Engineer: A tryptophan sits between two prolines' stretches of loop at this site, on a DUF1579 domain-containing protein from an Acidobacteriota bacterium. We begin with a 79-residue minibinder.

Target: MQMEMPKVQEQHRRLEKLAGSWVGEETLSPSPWDPKGGPAMGKIEARVGLDGFFLISDYVQERNGKVSYRGHGVYGYDQKQGRWTMHWFDNMGMGCTGVALGIWEGDKLIFQSQGEMGHGRFTYTFLADGRHNFKLENSMDGKNWQLFMELIRVSSETTKVAQSSWPREA

Starting binder: PKIFKGRLPTPEELAAVAASDLSKEELAEVFRAVAPALIPNGVMNGFSNPDATDEDRAELVAEFQESRRLMIEIGRRAR

In silico complex, binder last:
Amino acid sequence: MQMEMPKVQEQHRRLEKLAGSWVGEETLSPSPWDPKGGPAMGKIEARVGLDGFFLISDYVQERNGKVSYRGHGVYGYDQKQGRWTMHWFDNMGMGCTGVALGIWEGDKLIFQSQGEMGHGRFTYTFLADGRHNFKLENSMDGKNWQLFMELIRVSSETTKVAQSSWPREA
Amino acid sequence: PKIFKGRLPTPEELAAVAASDLSKEELAEVFRAVAPALIPNGVMNGFSNPDATDEDRAELVAEFQESRRLMIEIGRRAR
Repeated sequence: MQMEMPKVQEQHRRLEKLAGSWVGEETLSPSPWDPKGGPAMGKIEARVGLDGFFLISDYVQERNGKVSYRGHGVYGYDQKQGRWTMHWFDNMGMGCTGVALGIWEGDKLIFQSQGEMGHGRFTYTFLADGRHNFKLENSMDGKNWQLFMELIRVSSETTKVAQSSWPREA
Repeated sequence: PKIFKGRLPTPEELAAVAASDLSKEELAEVFRAVAPALIPNGVMNGFSNPDATDEDRAELVAEFQESRRLMIEIGRRAR
């Protein structure tokens, strides 16, 4: 029997909806560590990587015109489980801070993680106009969910598909 | 809980709870009150606080990691 290299499948290609440059206005609620809370801007640069098998994303949060947090996400697909995957890393120095499994239902990509401190859920809703909603929820029991954050992300590359100014097609 | 006055409990406070003779029900109540504040997104907001110095950020991360370790123990005892 001849061995063949794994091939990029439709499930891998679906992750391309996250690719590109994105910005989203964030509102951070007051908390014990951040008593004022306030506005932030989330900026994302994401690309298809590793020969099409993964989506690689760099997140930068800016507050008061300064970078306040950096994250790195690796999105994939686990064919054995039939689930999308997400691994998250950041500049807080604590190693991998997130691992989740996802399902795709219509226009929604829904990741859920479970840890000893409860459950997280991250939902991307892809809108017809090219934006996406991002929603982050938490649950202690996996059944009752509390909204932690929700925002709209828009492409910051409105001219990315513009053709060259040189004649290339007759 | 009121004793924290809307702040994250210190590791010392959590260590006292973890070492206590509190019942499973009492430990579960502490866990439900504190664990949501120790999810990564909550600590990220504190890390990103524009008034924080690099020393404040380092202390926050160290405190988060120790408090989370203690809360895992409290949760285990509550179950």

What surrounds that tryptophan?

Analyst: Besides Trp33, the target offers loop methionines (Met92, Met94, Met117, Met140) and strands carrying Tyr69, Leu136, Asn138 and Phe148. All structures and binding outcomes here come from a prediction model, not from measurement. Substitutions are always in the binder, and the residues they touch are the target's.

Engineer: The first trial is Gly42→Asn + Met71→Tyr. Gly42, in helix 3, grazes Trp33 and Phe148; Met71, in helix 4, rests on Met117.

Analyst: The pair comes out ahead in the prediction and becomes the running best. Asn42 lies against Ser31 and Pro32, while Tyr71 keeps Met117. Binder Ala37 gains a backbone hydrogen bond to Trp33. Better coverage of that loop may help, but neither substitution can be credited separately.

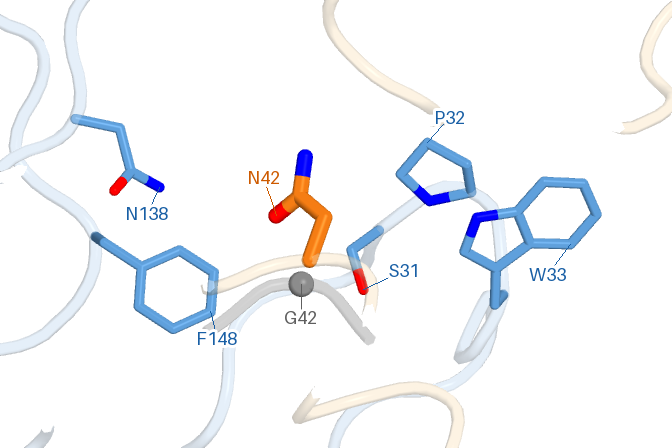
Gly42→Asn near Ser31, Pro32 and Trp33, with the old side chain gray, the new one orange and target residues blue. Dashes in these pictures mark polar contacts in a single prediction; some don't hold up in repeat predictions, and the text doesn't count them.

Engineer: What about Ile39→Thr? This loop isoleucine now touches Met140.

Analyst: Predicted binding is about level, so the running best stands. Thr39 only brushes Met117, suggesting the isoleucine's contact is dispensable.

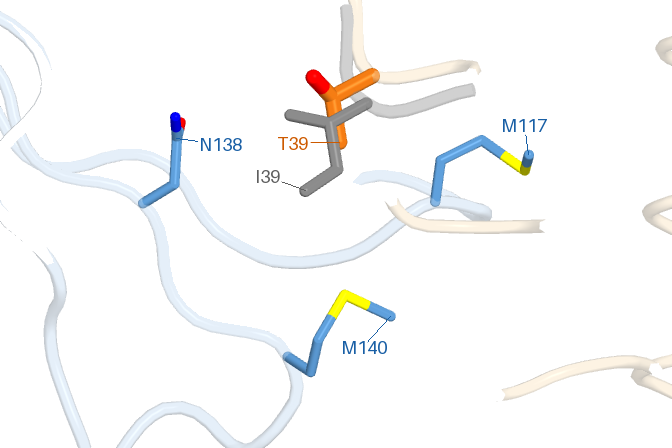
Ile39→Thr beside Met117, Asn138 and Met140.

Engineer: Leu60→Thr + Arg79→Gln? Leu60, in helix 4, leans on Trp33; Arg79 has no lasting target contact.

Analyst: This is predicted to bind far worse, with no reliable placement on the target. Shorter, more polar threonine probably covers the indole ring poorly, though the substitutions aren't separated.

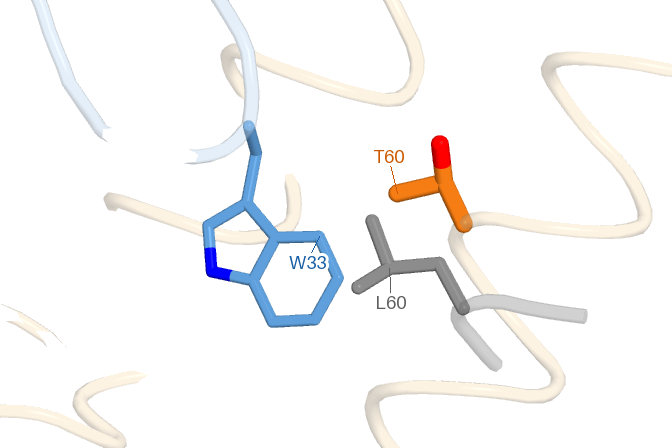
Leu60→Thr beside Trp33.

Engineer: Take Asn41→Leu + Gln65→Asn + Arg79→Gln. Asn41, in helix 3, touches Leu136 and hydrogen-bonds to Asn138. Gln65, in helix 4, meets Met94, and Arg79 is free.

Analyst: It is expected to be a weaker binder. Leu41 touches Leu136 and Phe148, Asn65 keeps Met94, and Gln79 stays free. Leucine's side chain cannot hydrogen-bond to Asn138, which may contribute.

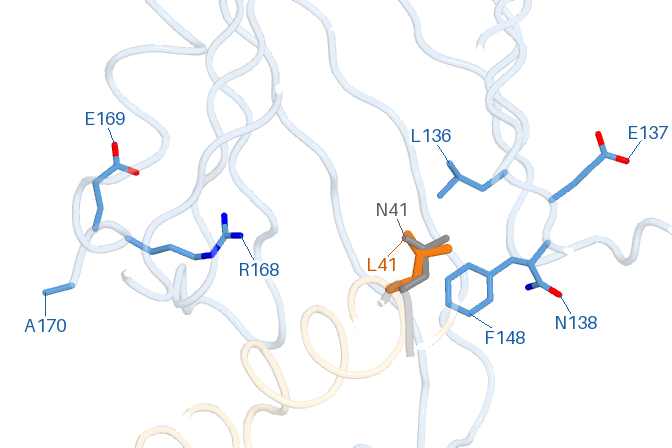
Asn41→Leu among Leu136, Asn138 and Phe148.

Engineer: And Ala35→Glu + Asn41→Glu + Asn45→Thr? Ala35, in helix 2, touches Met140, Asn41 meets Leu136 and Asn138, and Asn45 lies on Phe148.

Analyst: That falls far behind in the prediction, without a dependable binding arrangement. Carboxylates may be costly to bury against these largely nonpolar neighbours, but any of the three could be responsible.

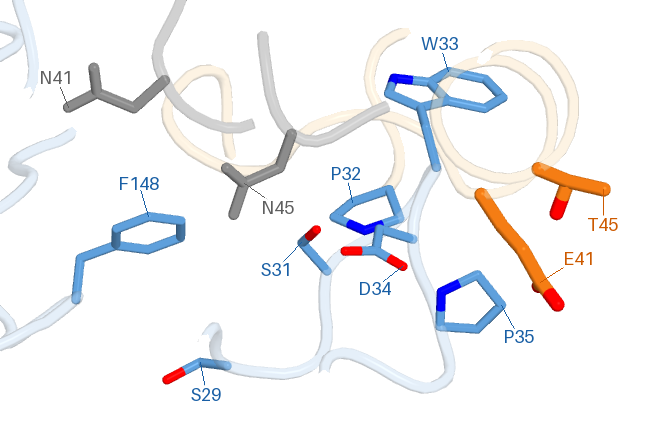
Asn41→Glu and Asn45→Thr overlaid on the earlier pose, near Pro32, Trp33 and Phe148.

Engineer: Next is Met44→Gln + Phe47→Leu + Phe64→Met. In helix 3, Met44 and Phe47 both contact Tyr69 and Met92, with Phe47 also reaching Asn91. Phe64, in helix 4, covers Met94.

Analyst: Predicted binding is far worse, and the complex is uncertain. Aromatic rings nestle well against methionines, so removing two while making position 44 polar plausibly undermines this patch.

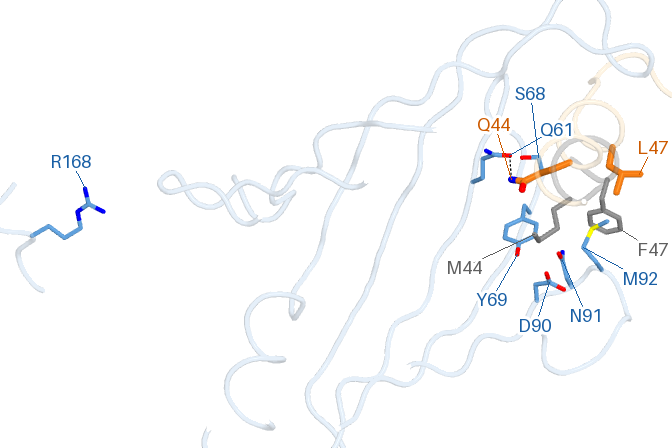
Met44→Gln and Phe47→Leu near Tyr69, Asn91 and Met92.

Engineer: How does Asn42→Met + Pro50→Val + Arg79→Lys fare? Asn42 touches Ser31 and Pro32, loop residue Pro50 meets Arg63 and Asn64, and Arg79 has no steady partner.

Analyst: A much weaker binder is expected, with no trustworthy docking. Methionine might crowd the target loop, or losing proline might loosen the binder's own; the trial can't distinguish these.

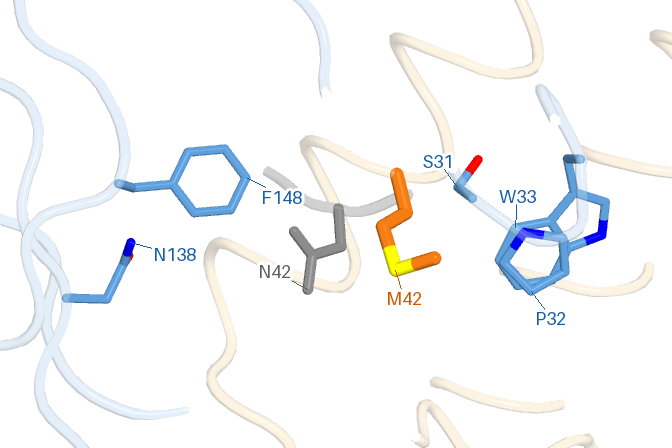
Asn42→Met beside Ser31, Pro32 and Trp33.

Engineer: Then Tyr71→Ala, where the ring rests on Met117?

Analyst: It comes out far ahead in the prediction and is the new running best. Ala71 still touches Met117. Binder residues 39, 42 and 43 gain contacts with Phe148, Trp33 and Met92 respectively, although the hydrogen bonds from Ala37 and Asn41 disappear. A small, helix-friendly residue may let the binder settle more comfortably.

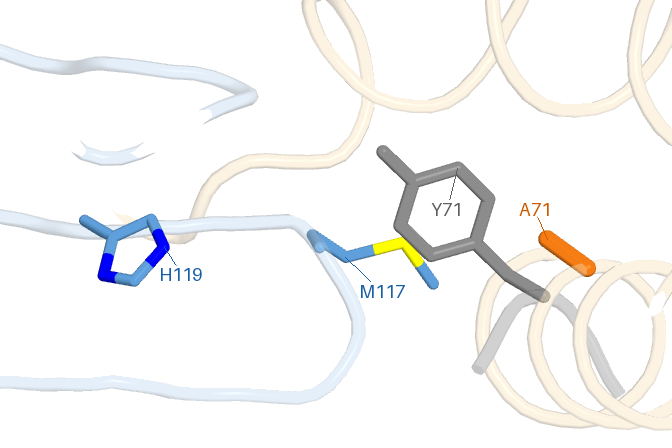
Tyr71→Ala near Met117 and His119.

Engineer: Consider Asn49→Tyr + Leu60→Glu + Glu63→Phe. Loop residue Asn49 hydrogen-bonds to Trp33's backbone and touches Asp34. Leu60 lies on Trp33, which Glu63 skims from helix 4.

Analyst: The variant is predicted to bind far worse and finds no convincing position. It removes both a hydrogen-bonding amide and a hydrophobic partner from Trp33, a likely explanation, though the shares are unknown.

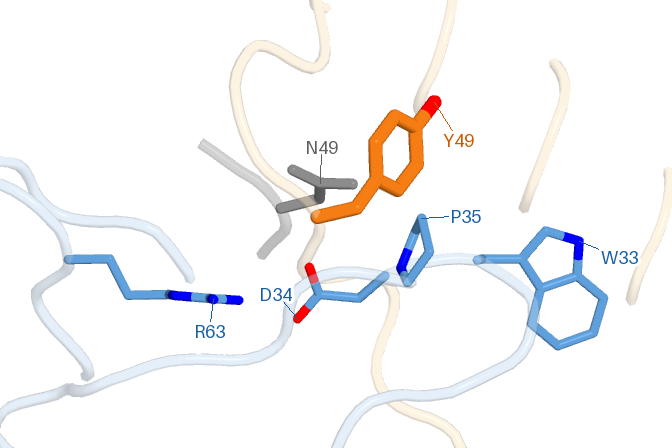
Asn49→Tyr overlaid on the earlier pose, beside Trp33, Asp34 and Pro35.

Engineer: What does Phe47→Leu do alone? The ring currently contacts Asn91 and Met92.

Analyst: It lands far behind in the prediction, with no reliable complex. Leucine is hydrophobic too, so the ring's size and flat face seem to matter. This substitution could by itself account for the earlier triple's result.

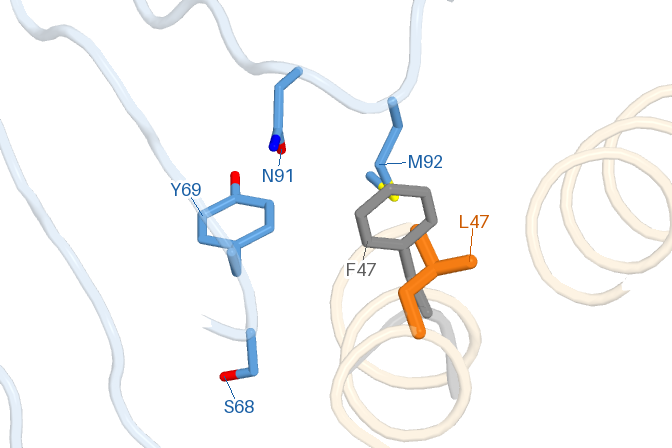
Phe47→Leu overlaid on the earlier pose, near Tyr69, Asn91 and Met92.

Engineer: Ala35→Ile? The alanine sits against Met117 and Met140.

Analyst: Binding is predicted to be worse. Ile35 keeps both methionines, but binder Pro36 loses Met140 and Asn42 loses Trp33. The branched side chain may nudge its neighbours out of place.

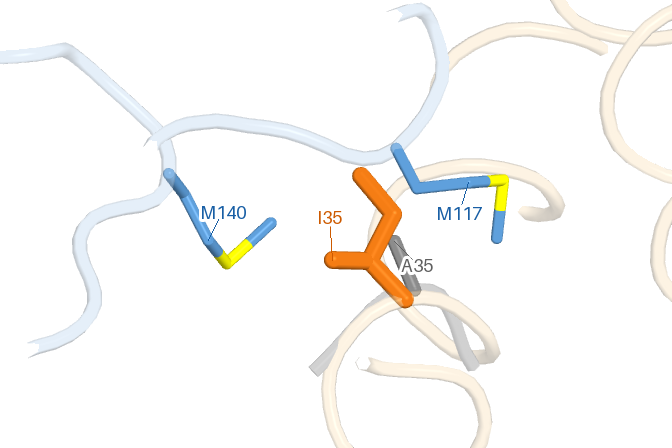
Ala35→Ile beside Met117 and Met140.

Engineer: Now Leu8→Gln + Gly46→Lys. Leu8 reaches Trp33 from a loop; Gly46, in helix 3, lightly touches Trp33 and Asp34.

Analyst: This is expected to be a far weaker binder, and its placement is unresolved. Glutamine may weaken the nonpolar cover on Trp33, or lysine may not fit where glycine does.

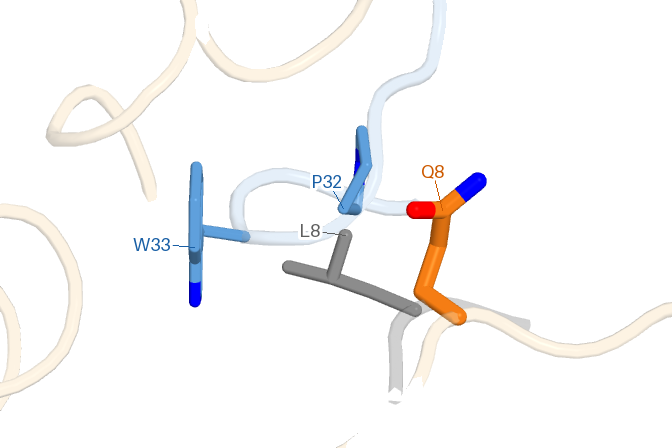
Leu8→Gln overlaid on the earlier pose, beside Pro32 and Trp33.

Engineer: And Phe64→Met by itself? That ring now touches both Trp33 and Met94.

Analyst: The prediction puts it behind. Met64 retains Met94 but loses Trp33, suggesting a broad ring spans this space better than a flexible chain.

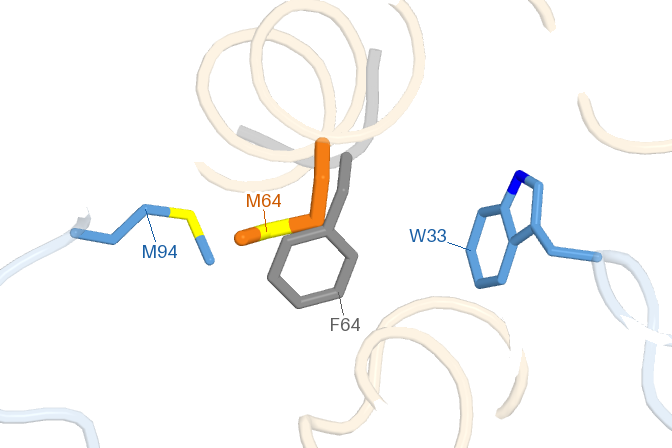
Phe64→Met with Trp33 and Met94.

Engineer: What of Ala35→Tyr + Gly46→Trp? Ala35 contacts Met117 and Met140, and Gly46 just reaches Trp33 and Asp34.

Analyst: Together they are predicted to bind far worse. Yet Tyr35 adds hydrogen bonds to the backbones of His119 and Ser139, and Trp46 lies against Trp33. Binder Pro36, Ile39 and Asn42 lose contacts, so the bulk may disturb the fit. Extra contacts needn't mean a better design.

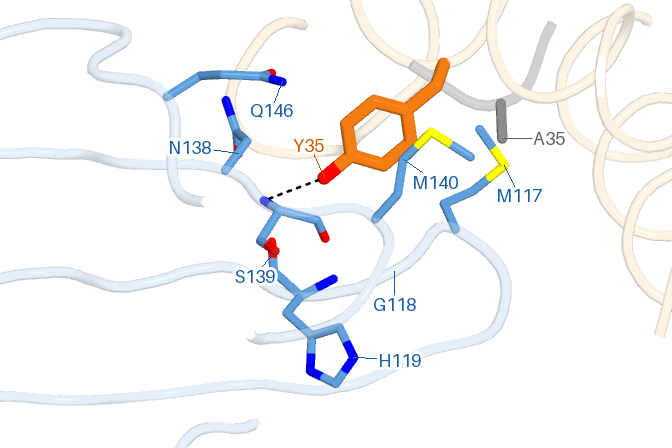
Ala35→Tyr among Met117, His119, Ser139 and Met140.

Engineer: How about Ile39→Thr + Glu63→Leu + Gln65→Glu? Ile39 now touches Phe148, Glu63 grazes Trp33, and Gln65 meets Met94.

Analyst: A stronger binder is expected, and it becomes the running best. Leu63 settles on Trp33, Glu65 keeps Met94, and Thr39 makes only glancing contacts. Ala37 regains its backbone hydrogen bond to Trp33. Replacing a charge with leucine beside the indole is a plausible reason. Ile39→Thr was neutral in an earlier background, but nothing isolates the gain.

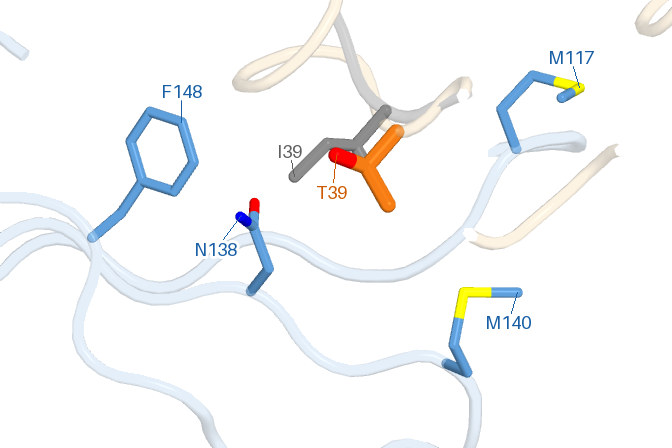
Ile39→Thr near Met117, Asn138, Met140 and Phe148.

Engineer: Ala16→Glu + Ala37→Ser? Ala16, in helix 1, has no steady target contact. Ala37, in helix 2, touches Pro32 and makes that backbone bond to Trp33.

Analyst: The pair comes out behind in the prediction. Glu16 remains unengaged, while Ser37 hardly reaches Pro32 or Trp33 and the bond is gone. Alanine probably suits this close approach better, though Glu16 could act indirectly.

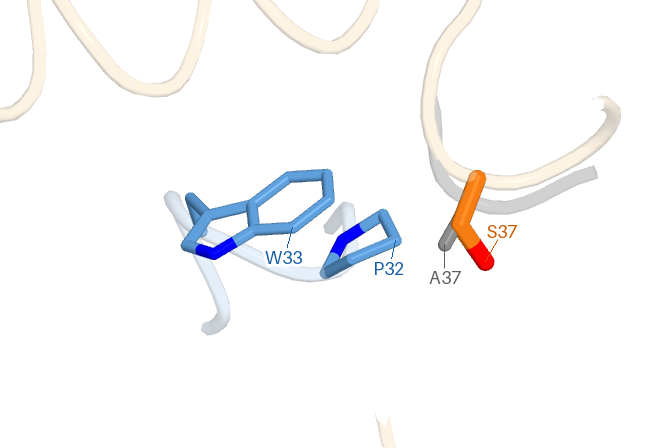
Ala37→Ser beside Pro32 and Trp33.

Engineer: Which design is best overall?

Analyst: The one carrying Ile39→Thr + Gly42→Asn + Glu63→Leu + Gln65→Glu + Met71→Ala. It is predicted to bind far better than the start, with a confidently modelled interface.

Final binder: PKIFKGRLPTPEELAAVAASDLSKEELAEVFRAVAPALTPNNVMNGFSNPDATDEDRAELVALFEESRRLAIEIGRRAR

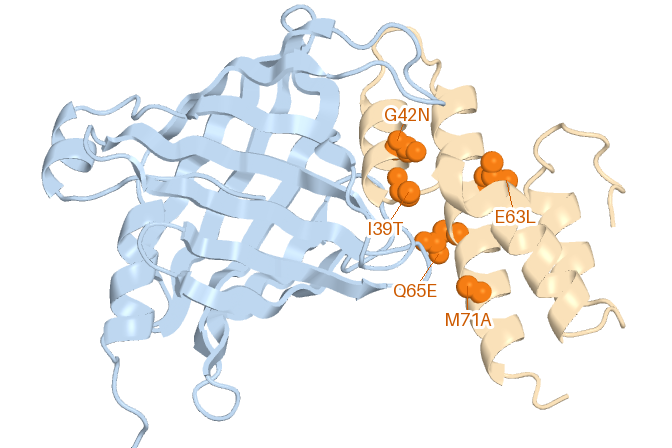
The whole final complex, target pale blue and binder pale orange, with side chains differing from the start as orange spheres.

Engineer: So what does this target want from a binder?

Analyst: The predictions favor surrounding target Trp33 with leucines at binder positions 8, 38, 60 and 63, with hydrogen bonds from Asn49 and Ala37's backbone. They favor phenylalanine at 47 against target Met92 and at 64 against Met94, and alanine at 35 and 71. The modelled interface also retains binder Asn41 bonding to Asn138, Ser48 bonding to Gln61 and Arg63, and salt bridges from binder Asp51 to Lys36 and binder Arg68 to Glu116, though only Asn41 among these is varied.

Avoid trading either phenylalanine for a nonaromatic residue or enlarging position 35. Polar replacements for the leucines around Trp33 and bulk at Gly46 also look unfavorable, but that evidence comes only from combined substitutions.